Target, brain fatty acid-binding protein: MVEAFCATWKLTESQNFDEYMKALGVGFATRQVGNVTKPTVIISQEGDRVVIRTQSTFKNTEISFHLGEEFDETTADDRNCKSVVSLDGDKLVHVQKWDGKETNFVREIKDGKMIMTLTFGDVVAVRHYEKA

Starting nanobody, numbered sequentially: QVQLVESGGGLVQAGGSLRLSCAASGFLFSNSVMGWYRQAPGKQRELVAAIFSDGSTYYADFVEGRFTISRGNAKNTVYLQMNSLSVEDTAVYYCATILFGSGGPLFEYWGQGTQVTVSS

Folding the sequences together gives this model.
């Protein structure tokens, strides 16, 4: 099931991402740079571990985890989170928690494309990725 | 303390050129994202160009190849070369930096701005 997500993905479309970043407290200059950055996301599996690398001109991040197991994550916007990534049916669900707050990313495969839905409180952003 | 000081603005006729400078101090210049932003009266501030720590660049669509952002590491200075200026480029131009702290939070710092006025 996680194998469907294992590929190199390039951002092609983004909706409401500025409002998502604003809700997280990301500053104006950073949001403008973030709005124009098109990251490459590389998802791979090494045994029982899943590795997600996000590469962009702005910032590179990498996380490595076992599904369902909490791990420490420092995000691109410099939050220090306790995070869990799990499978919920066909969806890859990534929950980040910090300072009593929570955001989540839901990734799903539709027609060979990856759709990522980002939620923080009432704010929902959608980002679309295609295989590179 | 972080300081960003813009210079090089002024009055110029349409079709003319200006070179803006942003002198930076108080931070590790090579580990920063530097950007130029502008704000025309009654308009929202907008990103013009950015230069990343790896030397790659971004330009807004309205630049249309007329502007060039560059970085002078020896002088801790970011430049914006603006050619073929039109009245629509009239604005206050700001430089800003985005800093990645060593184990600390992400910071944004802004200069005071320099006025660019393009006359027809």
């Amino acid at each position: 099931m996680v194998e469907a997500f294992c590929a190199t993905w390039k951002l092609t479309e983004s909706q409401n991402f500025d409002e998502y970043m604003k809700a997280l407290g990301v500053g104006f200059a950073t949001r403008q740079v973030g709005n124009v950055t098109k990251p490459t996301v590389i998802i791979s599996q090494e045994g029982d571990r899943v590795v997600i690398r996000t590469q962009s001109t702005f910032k590179n991040t990498e996380i490595s985890f076992h599904l369902g197991e909490e791990f420490d994550e420092t995000t691109a916007d410099d939050r220090n989170c306790k995070s869990v990534v799990s499978l919920d049916g066909d969806k890859l669900v990534h929950v980040q928690k910090w300072d009593g707050k929570e955001t989540n990313f839901v990734r799903e495969i539709k027609d060979g494309k990856m759709i990522m839905t980002l939620t923080f409180g009432d704010v929902v952003a959608v980002r679309h990725y295609e295989k590179a | 303390q972080v300081q960003l000081v813009e210079s090089g603005g002024g009055l110029v006729q349409a079709g003319g050129s200006l070179r803006l400078s942003c002198a930076a101090s108080g931070f590790l210049f090579s580990n920063s994202v530097m950007g130029w932003y502008r704000q025309a009266p009654g308009k929202q501030r907008e990103l013009v160009a950015a230069i990343f720590s790896d030397g790659s660049t971004y330009y807004a669509d309205f630049v249309e190849g007329r502007f060039t952002i560059s970085r002078g590491n020896a002088k801790n200075t970011v430049y914006l070369q603006m050619n073929s200026l039109s009245v629509e480029d009239t604005a206050v131009y700001y430089c800003a930096t985005i800093l990645f702290g060593s184990g600390g939070p992400l910071f944004e710092y802004w200069g005071q701005g320099t006025q660019v006025t393009v006359s027809s």

All structures and changes in binding described here are predicted by computation, not measured.

## Variant 1: P105G

Pro105, in the binder's CDR3 loop, only grazes target Asp78. The mutation is predicted to be advantageous, and this variant becomes the template for further changes. Gly105 hydrogen-bonds to target Asp78 through its backbone, probably helped by the flexibility and amide hydrogen that proline lacks.

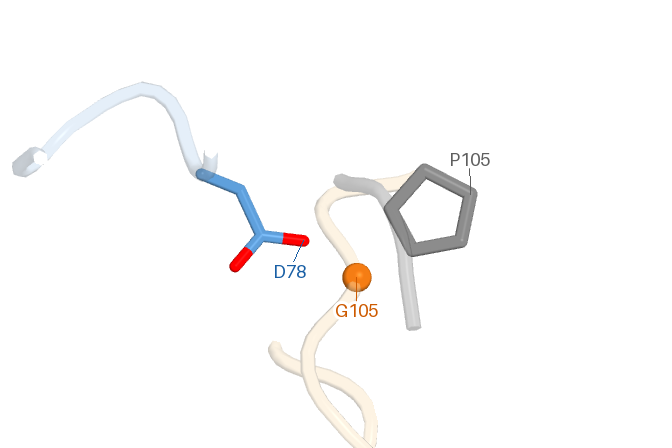
P105G beside target Asp78, with the old residue in gray, the new in orange and the target in blue. Here and below, any dashes link polar atoms that lie close in one sampled model; the text follows the consensus of the predictions, so the two can differ.

## Variant 2: E108D

Binder Glu108 lies against target Gly27 and Ala29 and hydrogen-bonds to Thr30 and the Phe28–Thr30 backbone. Predicted binding is weaker, so the template stands. Aspartate keeps these interactions, and binder Leu106 gains contact with target Asp77, so the contacts do not explain the loss.

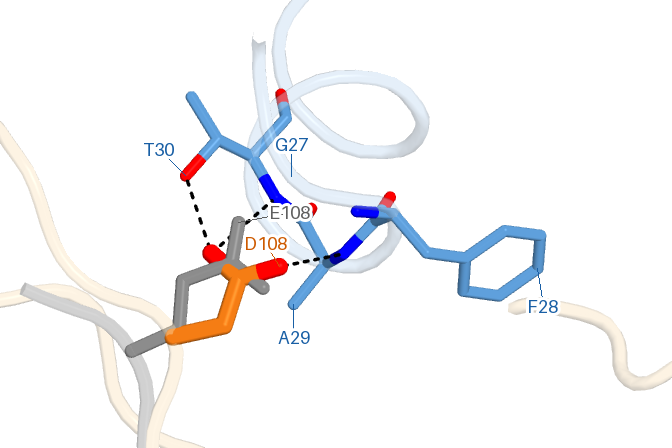
E108D with target residues Gly27 to Thr30.

## Variant 3: G104K/E108D

Binder Gly104 brushes target Asp78, while Glu108 holds the target's Gly27–Thr30 segment. The pair is predicted to boost binding, and both mutations enter the template.

Asp108 preserves the glutamate's contacts. The backbones of binder Gly101, Ser102 and Lys104 now bond to target Asp78, and binder Phe100 trades target Phe58 for Asp78. Binder Tyr37 loses target Phe28. Because E108D alone is disfavored, the gain likely depends on G104K, which may settle the loop around target Asp78.

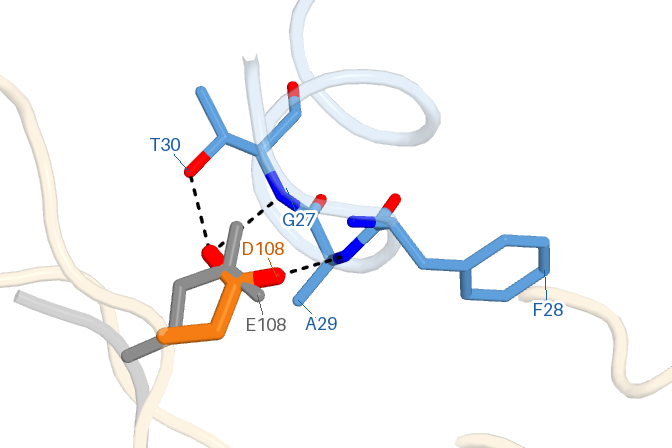
The E108D mutation of this pair, with target Gly27 to Thr30.

## Variant 4: G103D/G105N

Both binder glycines make backbone hydrogen bonds to target Asp78. This variant is a far poorer predicted binder and is set aside. Neither new residue keeps a steady contact, and binder Phe100, Lys104 and Leu106 also lose target Asp78. Charge repulsion from Asp103, or a turn that needs glycine, could be responsible.

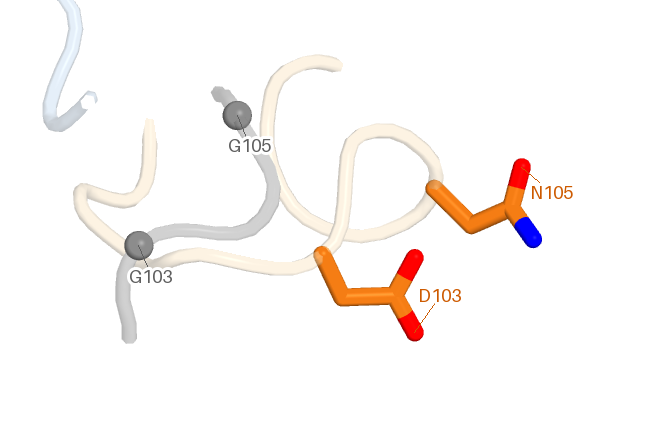
G103D/G105N, with the previous binder superimposed on the new pose.

## Variant 5: V33I/L106A

Binder Val33, in CDR1, touches target Phe58, and binder Leu106 rests against target Thr30, Phe58, Asp77 and Asp78. The calculation favors the pair, which joins the template.

Ile33 reaches target Val33 as well as Phe58. Binder Ala106 and Gly103 form main-chain hydrogen bonds with target Asp77 and Asn80, respectively. Binder Phe100 regains target Phe58, while binder Ile98 loses target Ala29 and Phe58. Isoleucine may fill the hydrophobic patch better and alanine may let the loop lie closer, but their contributions cannot be separated.

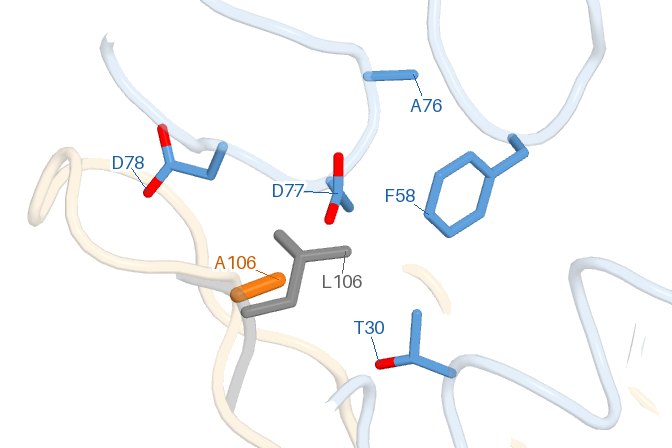
L106A among target Thr30, Phe58 and Ala76 to Asp78.

## Variant 6: F52H/A106H

Binder Phe52, in CDR2, contacts target Val33 and Thr57, and binder Ala106 bonds to the backbone of target Asp77. The mutations are predicted to be severely damaging and are dropped. The complex cannot be modelled reliably, so new contacts are unknown. Added polarity at 52 or crowding at 106 are possible causes.

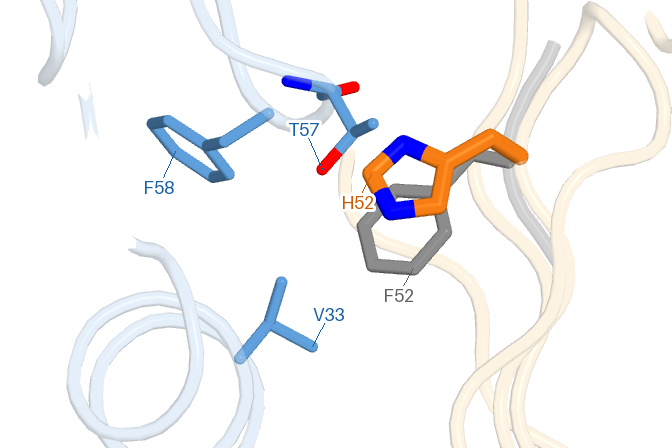
F52H overlaid on the earlier pose, near target Val33, Thr57 and Phe58.

## Variant 7: F52W

Binder Phe52, which sits against target Val33 and Thr57, now changes alone. The mutation is predicted to diminish binding, and phenylalanine stays. Tryptophan keeps both contacts and adds a hydrogen bond to the target Thr57 backbone. The contacts do not account for the decline, though the larger ring may fit less comfortably.

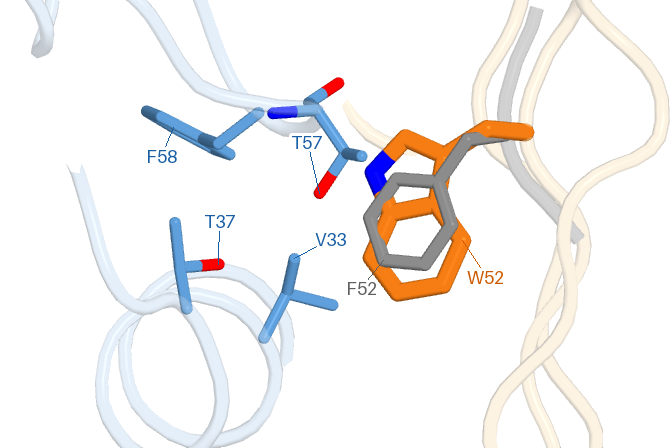
F52W with target Val33, Thr37, Thr57 and Phe58.

## Variant 8: Y58G

Binder Tyr58, in CDR2, leans on target Val36. Predicted binding is much weaker, and the template is unchanged. Glycine makes no lasting contact, although binder Ile98 regains target Ala29. Removing the ring probably exposes a hydrophobic surface and may loosen the binder's own strand.

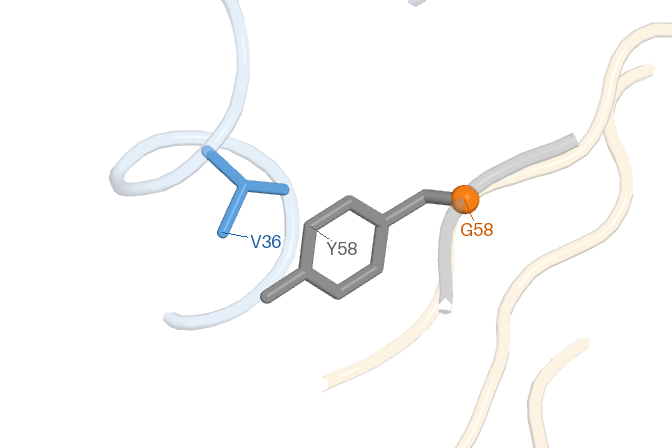
Y58G opposite target Val36.

## Variant 9: Y58D/A106F

Binder Tyr58 covers target Val36, and binder Ala106 pairs with the target Asp77 backbone. The combination is strongly disfavored by the calculation and is not kept.

Asp58 still touches target Val36, and Phe106 meets target Thr30 and Phe58. The loop gains backbone bonds to target Asp78, but binder Ile33, Phe100 and Gly103 lose target Val33, Phe58 and Asn80, respectively. A charge against valine and a bulky ring displacing the loop are both plausible costs.

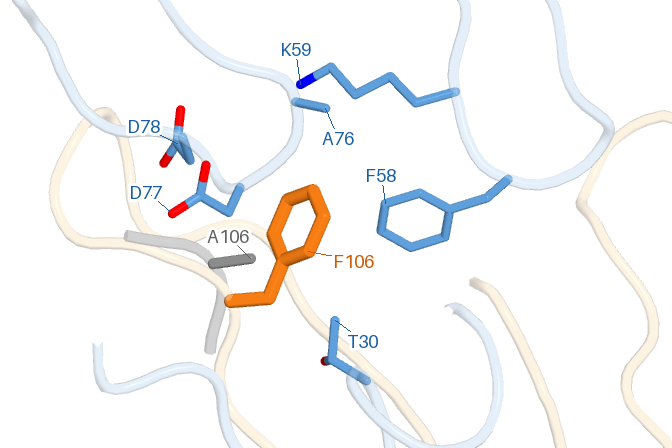
A106F with target Thr30, Phe58, Lys59 and Ala76 to Asp78.

## Variant 10: G105P

Binder Gly105 shares a main-chain hydrogen bond with target Asp78. Restoring proline is predicted to diminish binding sharply, so glycine remains. Pro105 instead contacts target Gly25, Val26 and Arg79, and the bond from binder Gly103 to target Asn80 disappears. As in variant 1, proline seems unable to support the loop's backbone bonding.

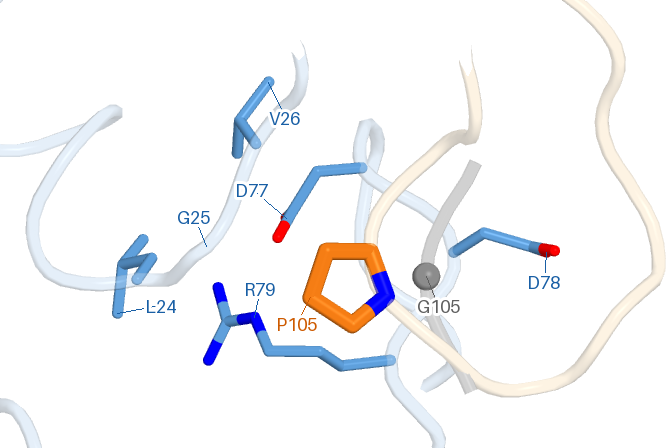
G105P with target Leu24 to Val26 and Asp77 to Arg79.

## Variant 11: I98T/S102Y

Binder Ile98 contacts target Thr30 and Val33, and the binder Ser102 backbone bonds to target Asp78. The result is a poorer predicted binder and is not carried forward. Tyr102 keeps the backbone bond. Thr98 hydrogen-bonds to target Thr30 but gives up target Val33, and binder Gly103 loses target Asn80. The new polar bond may not repay these losses, though neither mutation is tested alone.

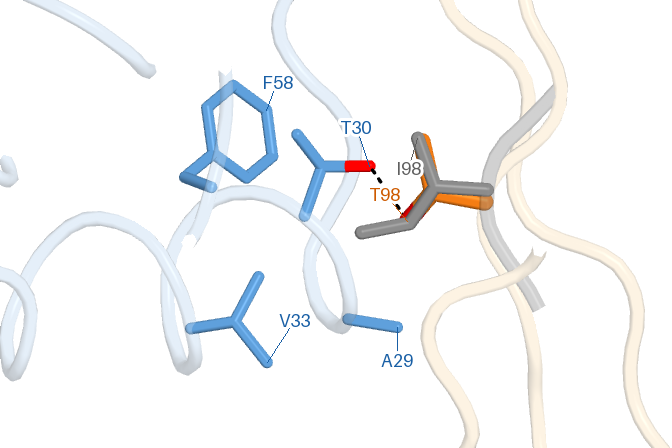
I98T near target Ala29, Thr30, Val33 and Phe58.

## Variant 12: Y58I/F100R

Binder Tyr58 touches target Val36, while binder Phe100 spans target Phe58, Lys59 and Asp78. Predicted binding is far weaker, and the template stands. Ile58 shifts to target Val33, which binder Ile33 and Ile98 no longer reach. Arg100 bonds to the target Phe58 backbone but lies close to the like charge of target Lys59. Repulsion and disturbed hydrophobic packing may both contribute.

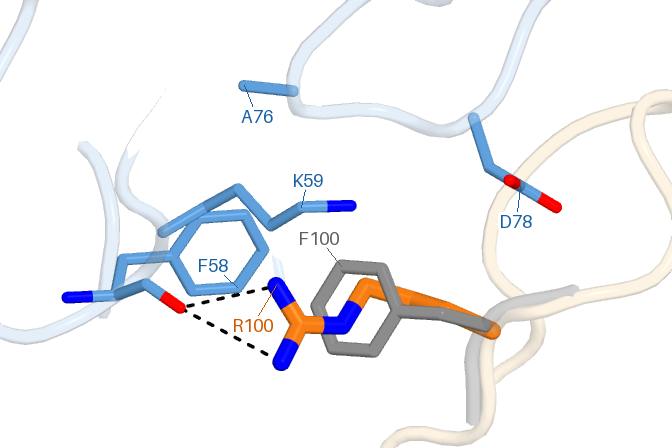
F100R with target Phe58, Lys59, Ala76 and Asp78.

## Variant 13: K104A

Binder Lys104 engages target Asp78 backbone to backbone. The mutation is predicted to be damaging, and lysine is retained. Alanine keeps that bond, although binder Ile33 loses target Val33. Lysine may offer general attraction to the acidic target Asp77 and Asp78, but no direct salt bridge is modelled.

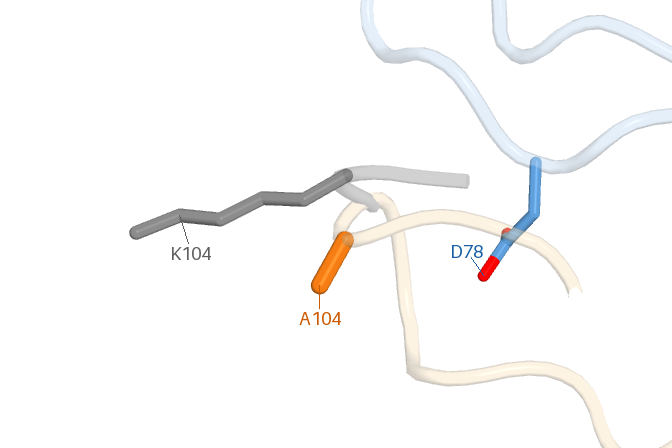
K104A beside target Asp78.

## Variant 14: Y58T/D108F

Binder Tyr58 rests on target Val36, and binder Asp108 bonds to the target's Phe28–Thr30 backbone. The calculation heavily disfavors this variant, which is discarded. No dependable binding arrangement emerges. Phenylalanine cannot replace a carboxylate at the start of a helix, a likely cost, but losing Tyr58 could also matter.

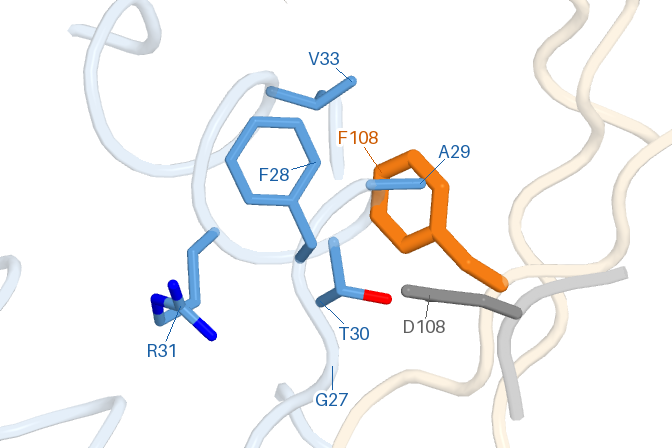
D108F overlaid on the earlier pose, with target Gly27 to Arg31 and Val33.

## Variant 15: F52H/G105Q

Binder Phe52 contacts target Val33 and Thr57, and binder Gly105 bonds to target Asp78. This is a much poorer predicted binder, and neither mutation is adopted. The nanobody shifts, with His52 bonding to the backbone of target Phe58 and Gln105 to that of target Leu24. These bonds apparently do not make up for the original packing and loop pairing.

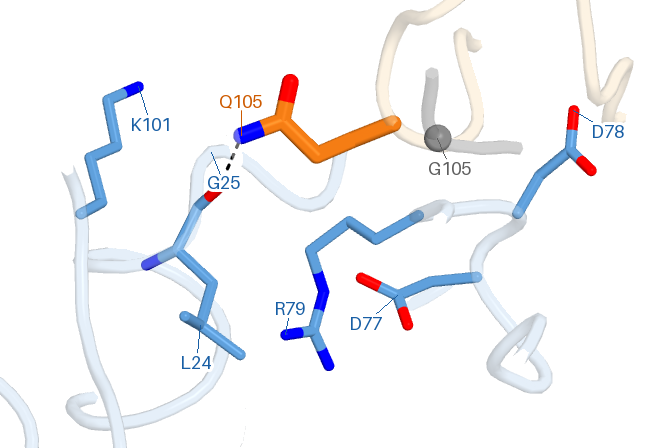
G105Q with target Leu24, Gly25, Asp77 to Arg79 and Lys101.

## Final design and target preferences

The best design is variant 5, which carries V33I/G104K/P105G/L106A/E108D. Its predicted binding is far stronger than that of the starting nanobody, and its interface is modelled with confidence.

Final sequence: QVQLVESGGGLVQAGGSLRLSCAASGFLFSNSIMGWYRQAPGKQRELVAAIFSDGSTYYADFVEGRFTISRGNAKNTVYLQMNSLSVEDTAVYYCATILFGSGKGAFDYWGQGTQVTVSS

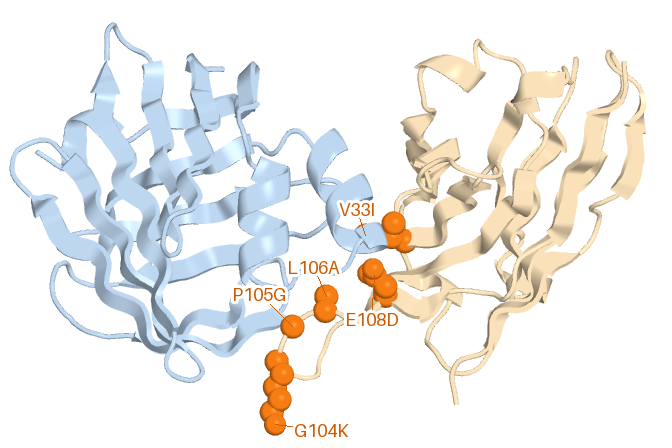
The final complex, with the target in pale blue, the binder in pale orange and the mutated side chains as orange spheres.

The predictions favor hydrophobic cover for the target's Phe28–Val36 helix and Thr57–Lys59 loop. Binder framework residues Tyr37, Arg45, Leu47 and Trp110 meet the helix, though none is varied. Ile33 and Ile98 supply aliphatic packing, and Phe52, Tyr58 and Phe100 supply aromatic rings. An acidic residue at binder position 108 caps the helix, with no evidence that aspartate is itself better than glutamate.

Target Asp77, Asp78 and Asn80 are held mainly by the CDR3 backbone. Here the predictions favor glycine at binder positions 103 and 105, lysine at 104 and, alongside Ile33, alanine at 106.

Single mutations argue against tryptophan at binder position 52, glycine at 58, alanine at 104 and proline at 105. Paired mutations suggest, less firmly, avoiding polar residues in the hydrophobic patch, positive charge near target Lys59, negative charge near target Asp78 and rings at binder positions 106 and 108. An added hydrogen bond does not by itself ensure stronger predicted binding.